Engineer: How can a nanobody grip a mostly helical surface where acidic side chains, costly to pull away from water, sit among aromatic rings and amides? Our target is a TrfB transcriptional repressor protein domain-containing protein from Methylomonas.

Target sequence: MPAKRRLTEREFASVRPLLRISPERQDAAYAVLVANESYTTVAAQYGCSRQSIGDAVNSVWDTYQKVLASQAAEDDSLIPPGWERVTLVAPTEIISAFRNVINAFRHESEKSGH

Starting nanobody: QVQLVQSGGGLVQAGGSLRLSCAASVRLFIILRLGWYRQAPGKQRELVADISLAGNTKYADSGKGRFTISRDNAKNTVYLQMNRLKPEDTAVYYCHARFYPYNPPDAWGQGTQVTVSS

Here is the predicted structure of the unmutated complex.
Amino acid sequence: MPAKRRLTEREFASVRPLLRISPERQDAAYAVLVANESYTTVAAQYGCSRQSIGDAVNSVWDTYQKVLASQAAEDDSLIPPGWERVTLVAPTEIISAFRNVINAFRHESEKSGH
Amino acid sequence: QVQLVQSGGGLVQAGGSLRLSCAASVRLFIILRLGWYRQAPGKQRELVADISLAGNTKYADSGKGRFTISRDNAKNTVYLQMNRLKPEDTAVYYCHARFYPYNPPDAWGQGTQVTVSS
Repeated sequence: MPAKRRLTEREFASVRPLLRISPERQDAAYAVLVANESYTTVAAQYGCSRQSIGDAVNSVWDTYQKVLASQAAEDDSLIPPGWERVTLVAPTEIISAFRNVINAFRHESEKSGH
Repeated sequence: QVQLVQSGGGLVQAGGSLRLSCAASVRLFIILRLGWYRQAPGKQRELVADISLAGNTKYADSGKGRFTISRDNAKNTVYLQMNRLKPEDTAVYYCHARFYPYNPPDAWGQGTQVTVSS
């Protein structure tokens, strides 16, 4: 089942300066993505079509996806030689154990001058 | 009927700080701009600051850099943090709401006195 597109306050704030839609369309998108209002409710309150609300939501969502892509590309350029980034889904205690092993390895590498 | 309930205000020494609060009886997403005006004796009511749902702010020059407006959608409340207060900031402060789609008429809070002593 497709996940509902949502943003936190912080995530919305991170993209707001990059948005090129009107302040009214920004408010409409916020109402849907952050405040979790329905398209129908927002359209009625803002006096516009559901398509207009959808266009505003899509514009904000697409801008956020571009921010994520830009951050991922920048993070990759900062990966030290011999290291790589991976994404895992695993039980929390396994993730914690993995972090401890990585931290121990990192501290040993720092001592040997790597 | 939309109600705007103000809290905060009072007497403070110059250089001090106050935080004004304005709670709306409706969810903030129906309000185009929510914020603050002030009126000193013998002067016209003037904008201090306001904020949209998405966080777009406007500030009057008189308080720029000293005043910060913020919102809390969960509490349907907007806050005005006023720092480095000056005697010139003494006025009655009014919460104000303009609505989407601009009907009904603007709503006003009851007013709160802010007095800054030298």

Analyst: All structures and outcomes here are computed predictions, untested by experiment. Numbering is sequential, with no antibody scheme. In the binder's CDR1, Arg27 pairs with target Glu37, and Phe29 lies against target Ala31, Glu37, Thr41 and Gln45. CDR2 residues Ser52, Leu53 and Ala54 join CDR3's Tyr100 in hydrogen bonding to target Asp27. This design is our reference until a candidate beats it.

Engineer: What consequence do the binder substitutions L53R and Y100F have?

Analyst: Predicted binding becomes much weaker, with no reliable pose. Leu53 rests on target Asp27, Tyr30 and Ala31. Arginine may fit poorly there, while phenylalanine lacks the hydroxyl that Tyr100 can offer the aspartate.

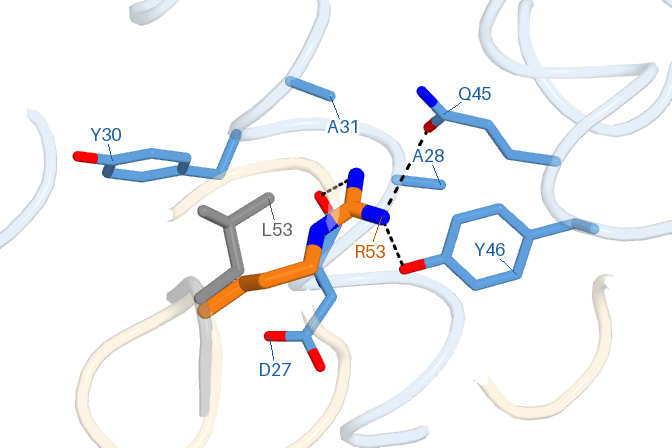
L53R beside target Asp27, Tyr30 and Ala31, with the old side chain gray, the new one orange and target residues blue. Each close-up shows one of several predicted models, with close polar atoms joined by dashes; the text follows the consensus of the predictions, so the two can differ.

Engineer: Would F29Y with G55Y help or hurt?

Analyst: Hurt badly, by prediction. Phe29 gains a hydroxyl at a packed site, and CDR2's Gly55, which only grazes target Arg16, gains a ring. Without a dependable pose, neither can be singled out.

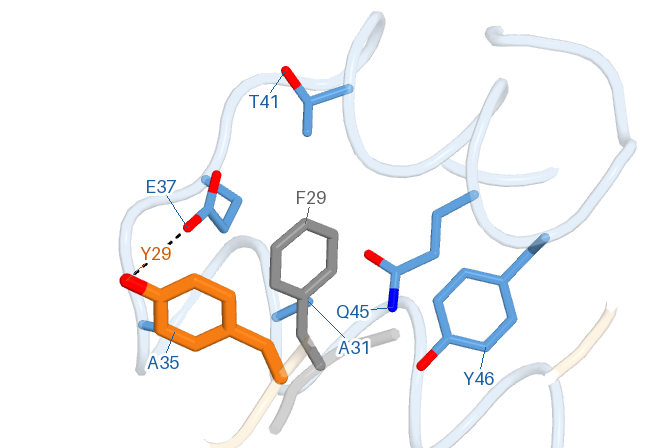
F29Y among target Ala31, Glu37, Thr41 and Gln45.

Engineer: If built, would R27K with F29K beat the reference?

Analyst: Probably not; it is predicted to fall far short, and its placement is uncertain. Position 27 stays positive, but replacing Phe29 plausibly puts a charge where the target accommodates a nonpolar ring.

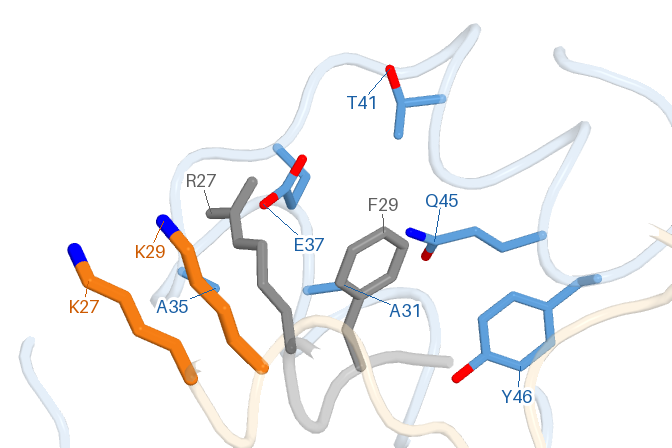
F29K and R27K near target Ala31, Glu37 and Gln45.

Engineer: Good or bad for binding: R33D with A54R?

Analyst: Very bad in the prediction, which yields no convincing complex. Binder Arg33, in CDR1, has no lasting target contact, but Ala54 tucks against target Phe12, Gln26 and Asp27, where arginine may be too large.

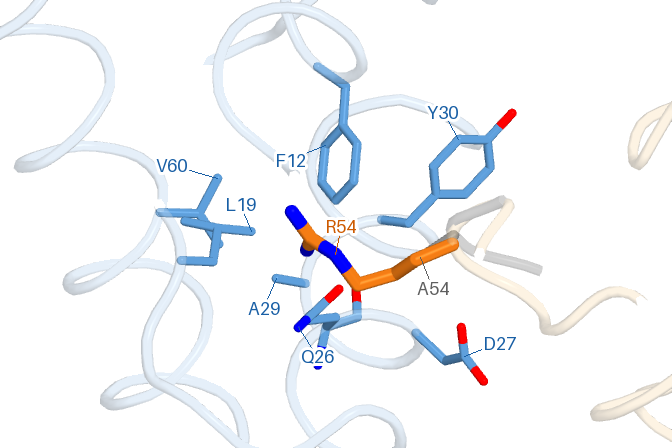
A54R, overlaid on the reference pose, beside target Phe12, Gln26 and Asp27.

Engineer: If we introduce R27H and F29N, should we expect improvement?

Analyst: No, expect a steep decline and no clear pose. Mostly neutral histidine is probably a poor partner for target Glu37, and asparagine offers little of Phe29's nonpolar surface.

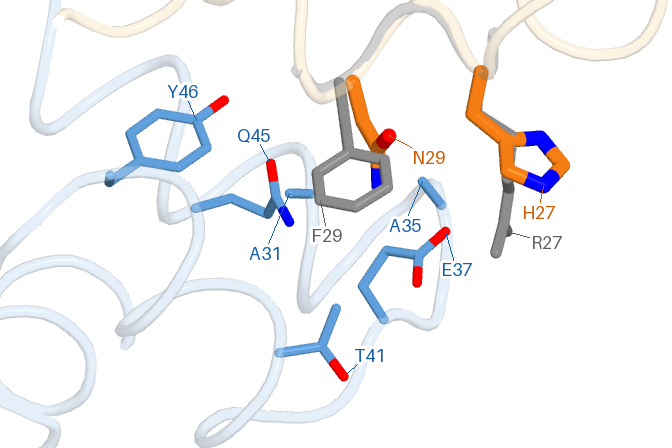
F29N and R27H, overlaid on the reference pose, near target Ala31 and Glu37.

Engineer: What do R27K and Y102G do to binding?

Analyst: Predicted binding strengthens, and this becomes the reference. Lys27 keeps the salt bridge to target Glu37, while CDR3 position 102 has no steady contact before or after. The contacts don't explain the gain.

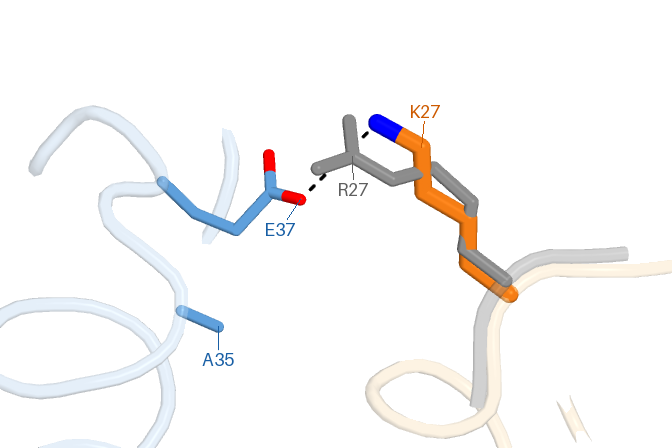
R27K beside target Ala35 and Glu37.

Engineer: Would L32K with G55Y help or hurt?

Analyst: Help, as modelled, and both carry forward. CDR1's Leu32 merely brushes target Asp27, whereas Lys32 forms a salt bridge with target Glu24. Tyr55 reaches beyond glycine to hydrogen bond with target Glu9 and lean on target Tyr30. In the binder's framework, Asn73 gains a bond to that glutamate, Arg71 loses its salt bridge to it, and both stop packing against the target tyrosine. Either substitution could drive the gain, but F29Y now looks the likelier cause of the earlier decline.

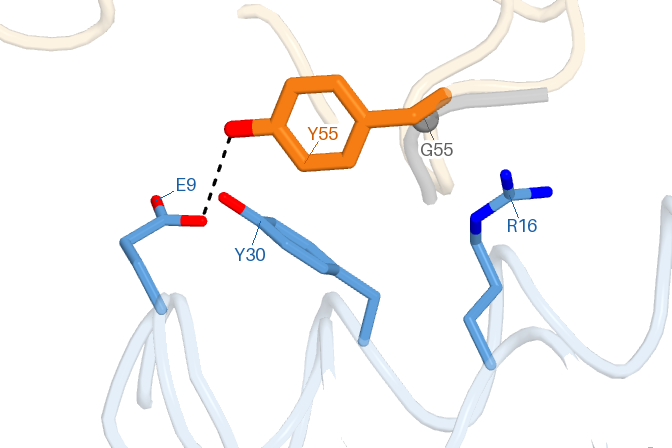
G55Y with target Glu9, Arg16 and Tyr30.

Engineer: Would a candidate carrying L53M and P101T outperform the reference?

Analyst: Probably not; it is expected to trail far behind. Met53 keeps leucine's other contacts but loses target Ala31. Position 101 in CDR3 still only skims the target, yet binder Asn103 loses its bond to target Gln45's backbone. Leucine's branched shape or proline's rigidity may matter.

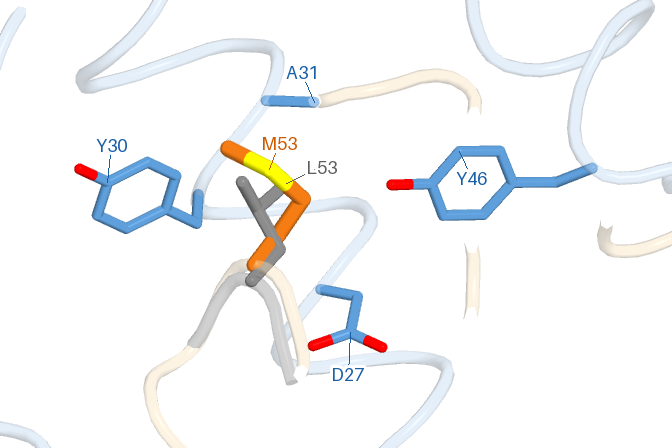
L53M against target Asp27, Tyr30 and Ala31.

Engineer: Are K27S and N56Y good or bad for binding?

Analyst: Very bad, computationally, with no trustworthy pose. Serine cannot form the salt bridge to target Glu37, and tyrosine probably cannot reproduce the hydrogen bonds from CDR2's Asn56 to target Arg16 and Gln26.

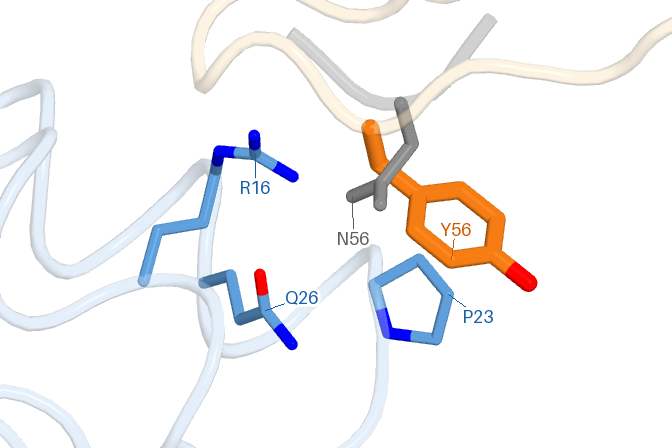
N56Y near target Arg16, Pro23 and Gln26.

Engineer: Should we expect improvement from S52A, A54K and Y100F?

Analyst: No, expect a large decline and an unresolved pose. All three positions bond to target Asp27 in the reference. Removing two hydroxyls and crowding the alanine's site could dismantle that network.

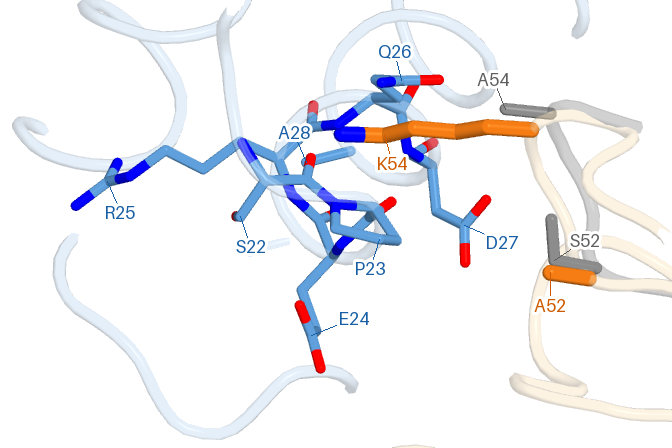
A54K and S52A, overlaid on the reference pose, near target Glu24, Gln26 and Asp27.

Engineer: What consequence do F29I and Y55K have?

Analyst: Essentially none for predicted binding, so the reference stays. Ile29 loses target Thr41 and Val42 but still meets Ala31, Glu37 and Gln45. Lys55 trades tyrosine's contacts for a salt bridge to target Glu9, while framework hydrogen bonds to target Glu9 and Tyr30 disappear. Both substitutions may be tolerated, or their effects may cancel.

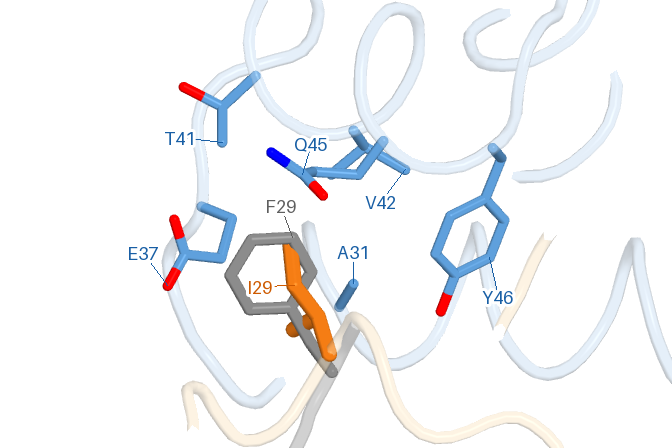
F29I among target Ala31, Glu37, Thr41, Val42 and Gln45.

Engineer: Would F29S with Y55G help or hurt?

Analyst: Hurt greatly, the prediction says. Ser29 retains the backbone bond to target Tyr46 but none of the ring's packing, and Gly55 gives up target Glu9 and Tyr30. Binder Lys32 and Arg71 also lose contacts. These small residues seem to leave too much surface uncovered.

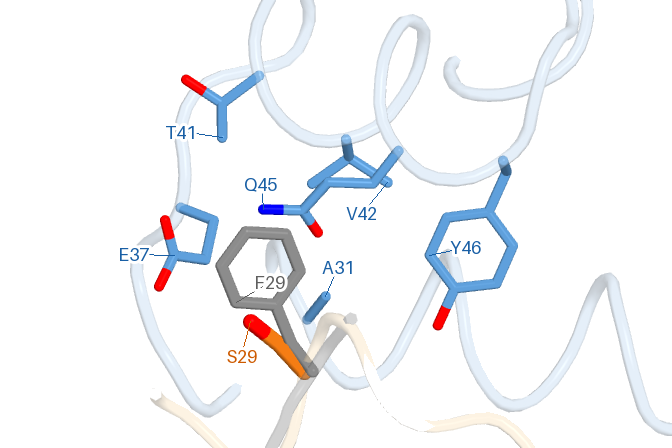
F29S with target Ala31, Glu37, Gln45 and Tyr46.

Engineer: If built, would Y55H, N56Y and P101V together beat the reference?

Analyst: Probably not; predicted binding falls short. His55 still bonds to target Glu9 but no longer rests on target Tyr30. Tyr56 exchanges the bonds to target Arg16 and Gln26 for contact with Pro23, and Val101 has no steady partner. New packing on target Tyr30 by binder Ala54 and Asn73 apparently cannot offset the losses.

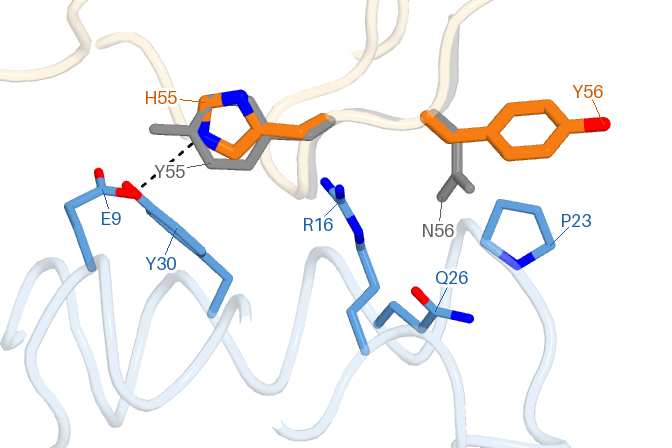
Y55H and N56Y near target Glu9, Arg16, Pro23, Gln26 and Tyr30.

Engineer: Good or bad: A54K, Y100G and P101Q?

Analyst: Very bad for modelled binding, and the pose changes. Positions 54 and 100 leave target Asp27, and Gln101 instead meets target Gln71, Glu74, Asp75 and Arg85. Crowding at 54 and losing Tyr100's ring may make the original site untenable.

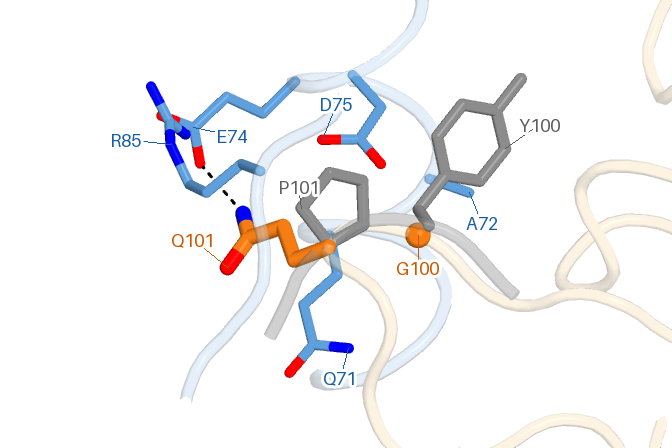
P101Q and Y100G near target Gln71, Glu74, Asp75 and Arg85, with the old binder overlaid on the new pose.

Engineer: If we introduce F29L and L53W, should the binder improve?

Analyst: No, expect a sharp decline, with no credible pose. Tryptophan may overfill Leu53's place against target Tyr30 and Ala31. Leucine at 29 seems milder, given the isoleucine candidate, but its effect isn't isolated.

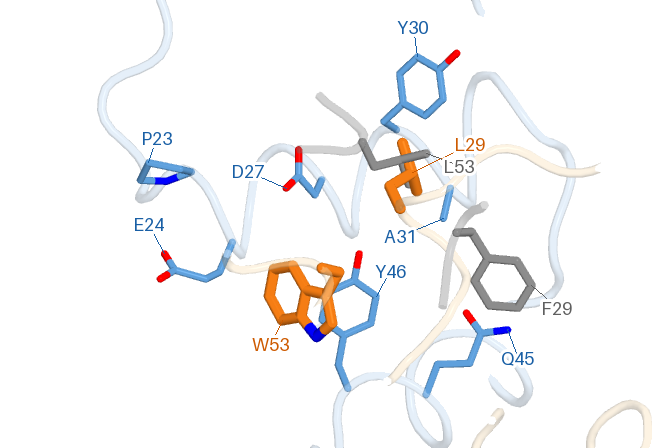
F29L and L53W beside target Asp27, Tyr30, Ala31 and Tyr46.

Engineer: What do K27R, I30T and P105E do to binding?

Analyst: Predicted binding strengthens, and all three carry forward. Arg27 keeps the bridge to target Glu37, CDR1's Thr30 touches target Gln45 as isoleucine does, and CDR3 position 105 still lacks steady contact. Binder Tyr100 gains packing and a backbone bond with target Gln45, and Pro101 settles against target Tyr46, though binder Asn103 loses its bond to the glutamine's backbone. CDR3 may sit better, but no single substitution earns the credit.

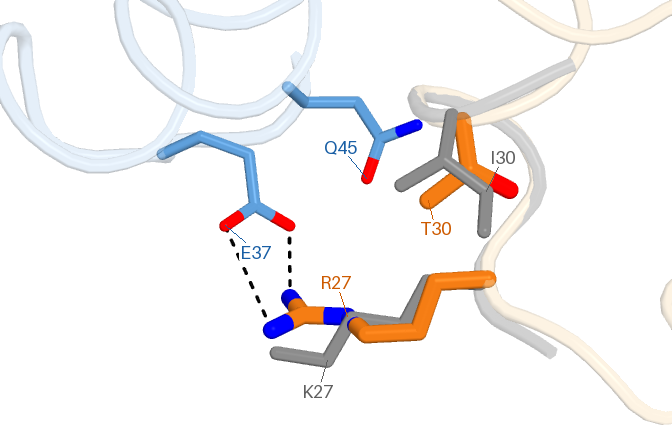
K27R and I30T beside target Glu37 and Gln45.

Engineer: Which design is best overall?

Analyst: That last candidate, predicted to bind far better than the start. It carries I30T, L32K, G55Y, Y102G and P105E, with Arg27 restored.

Final sequence: QVQLVQSGGGLVQAGGSLRLSCAASVRLFTIKRLGWYRQAPGKQRELVADISLAYNTKYADSGKGRFTISRDNAKNTVYLQMNRLKPEDTAVYYCHARFYPGNPEDAWGQGTQVTVSS

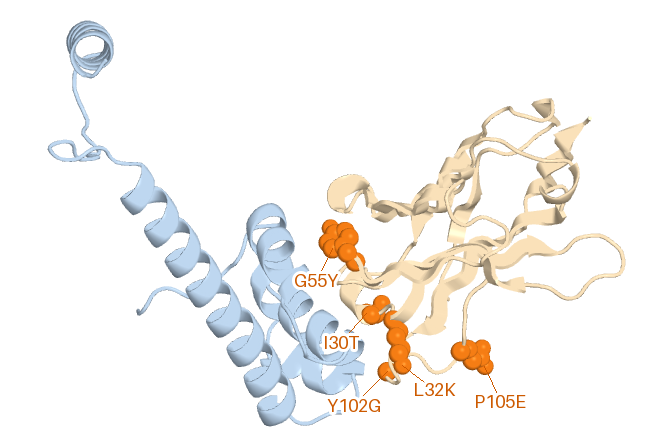
The final complex, with the target pale blue, the binder pale orange and side chains differing from the start as orange spheres.

Engineer: So what does this target want from a binder?

Analyst: The predictions favor surrounding target Asp27 with hydrogen bonds from binder Ser52, Tyr100 and the backbone of Leu53 and Ala54. They favor positive charges at binder positions 27 and 32, facing target Glu37 and Glu24, and a substantial nonpolar side chain at 29. Position 55 suits a partner for target Glu9, and 56 an amide for target Arg16 and Gln26. Since the substitutions come in groups, the cautions are inferences: avoid polar residues at 29, replacing leucine at 53, long charged side chains at 54, tyrosine at 56, and losing the hydroxyls at 52 and 100.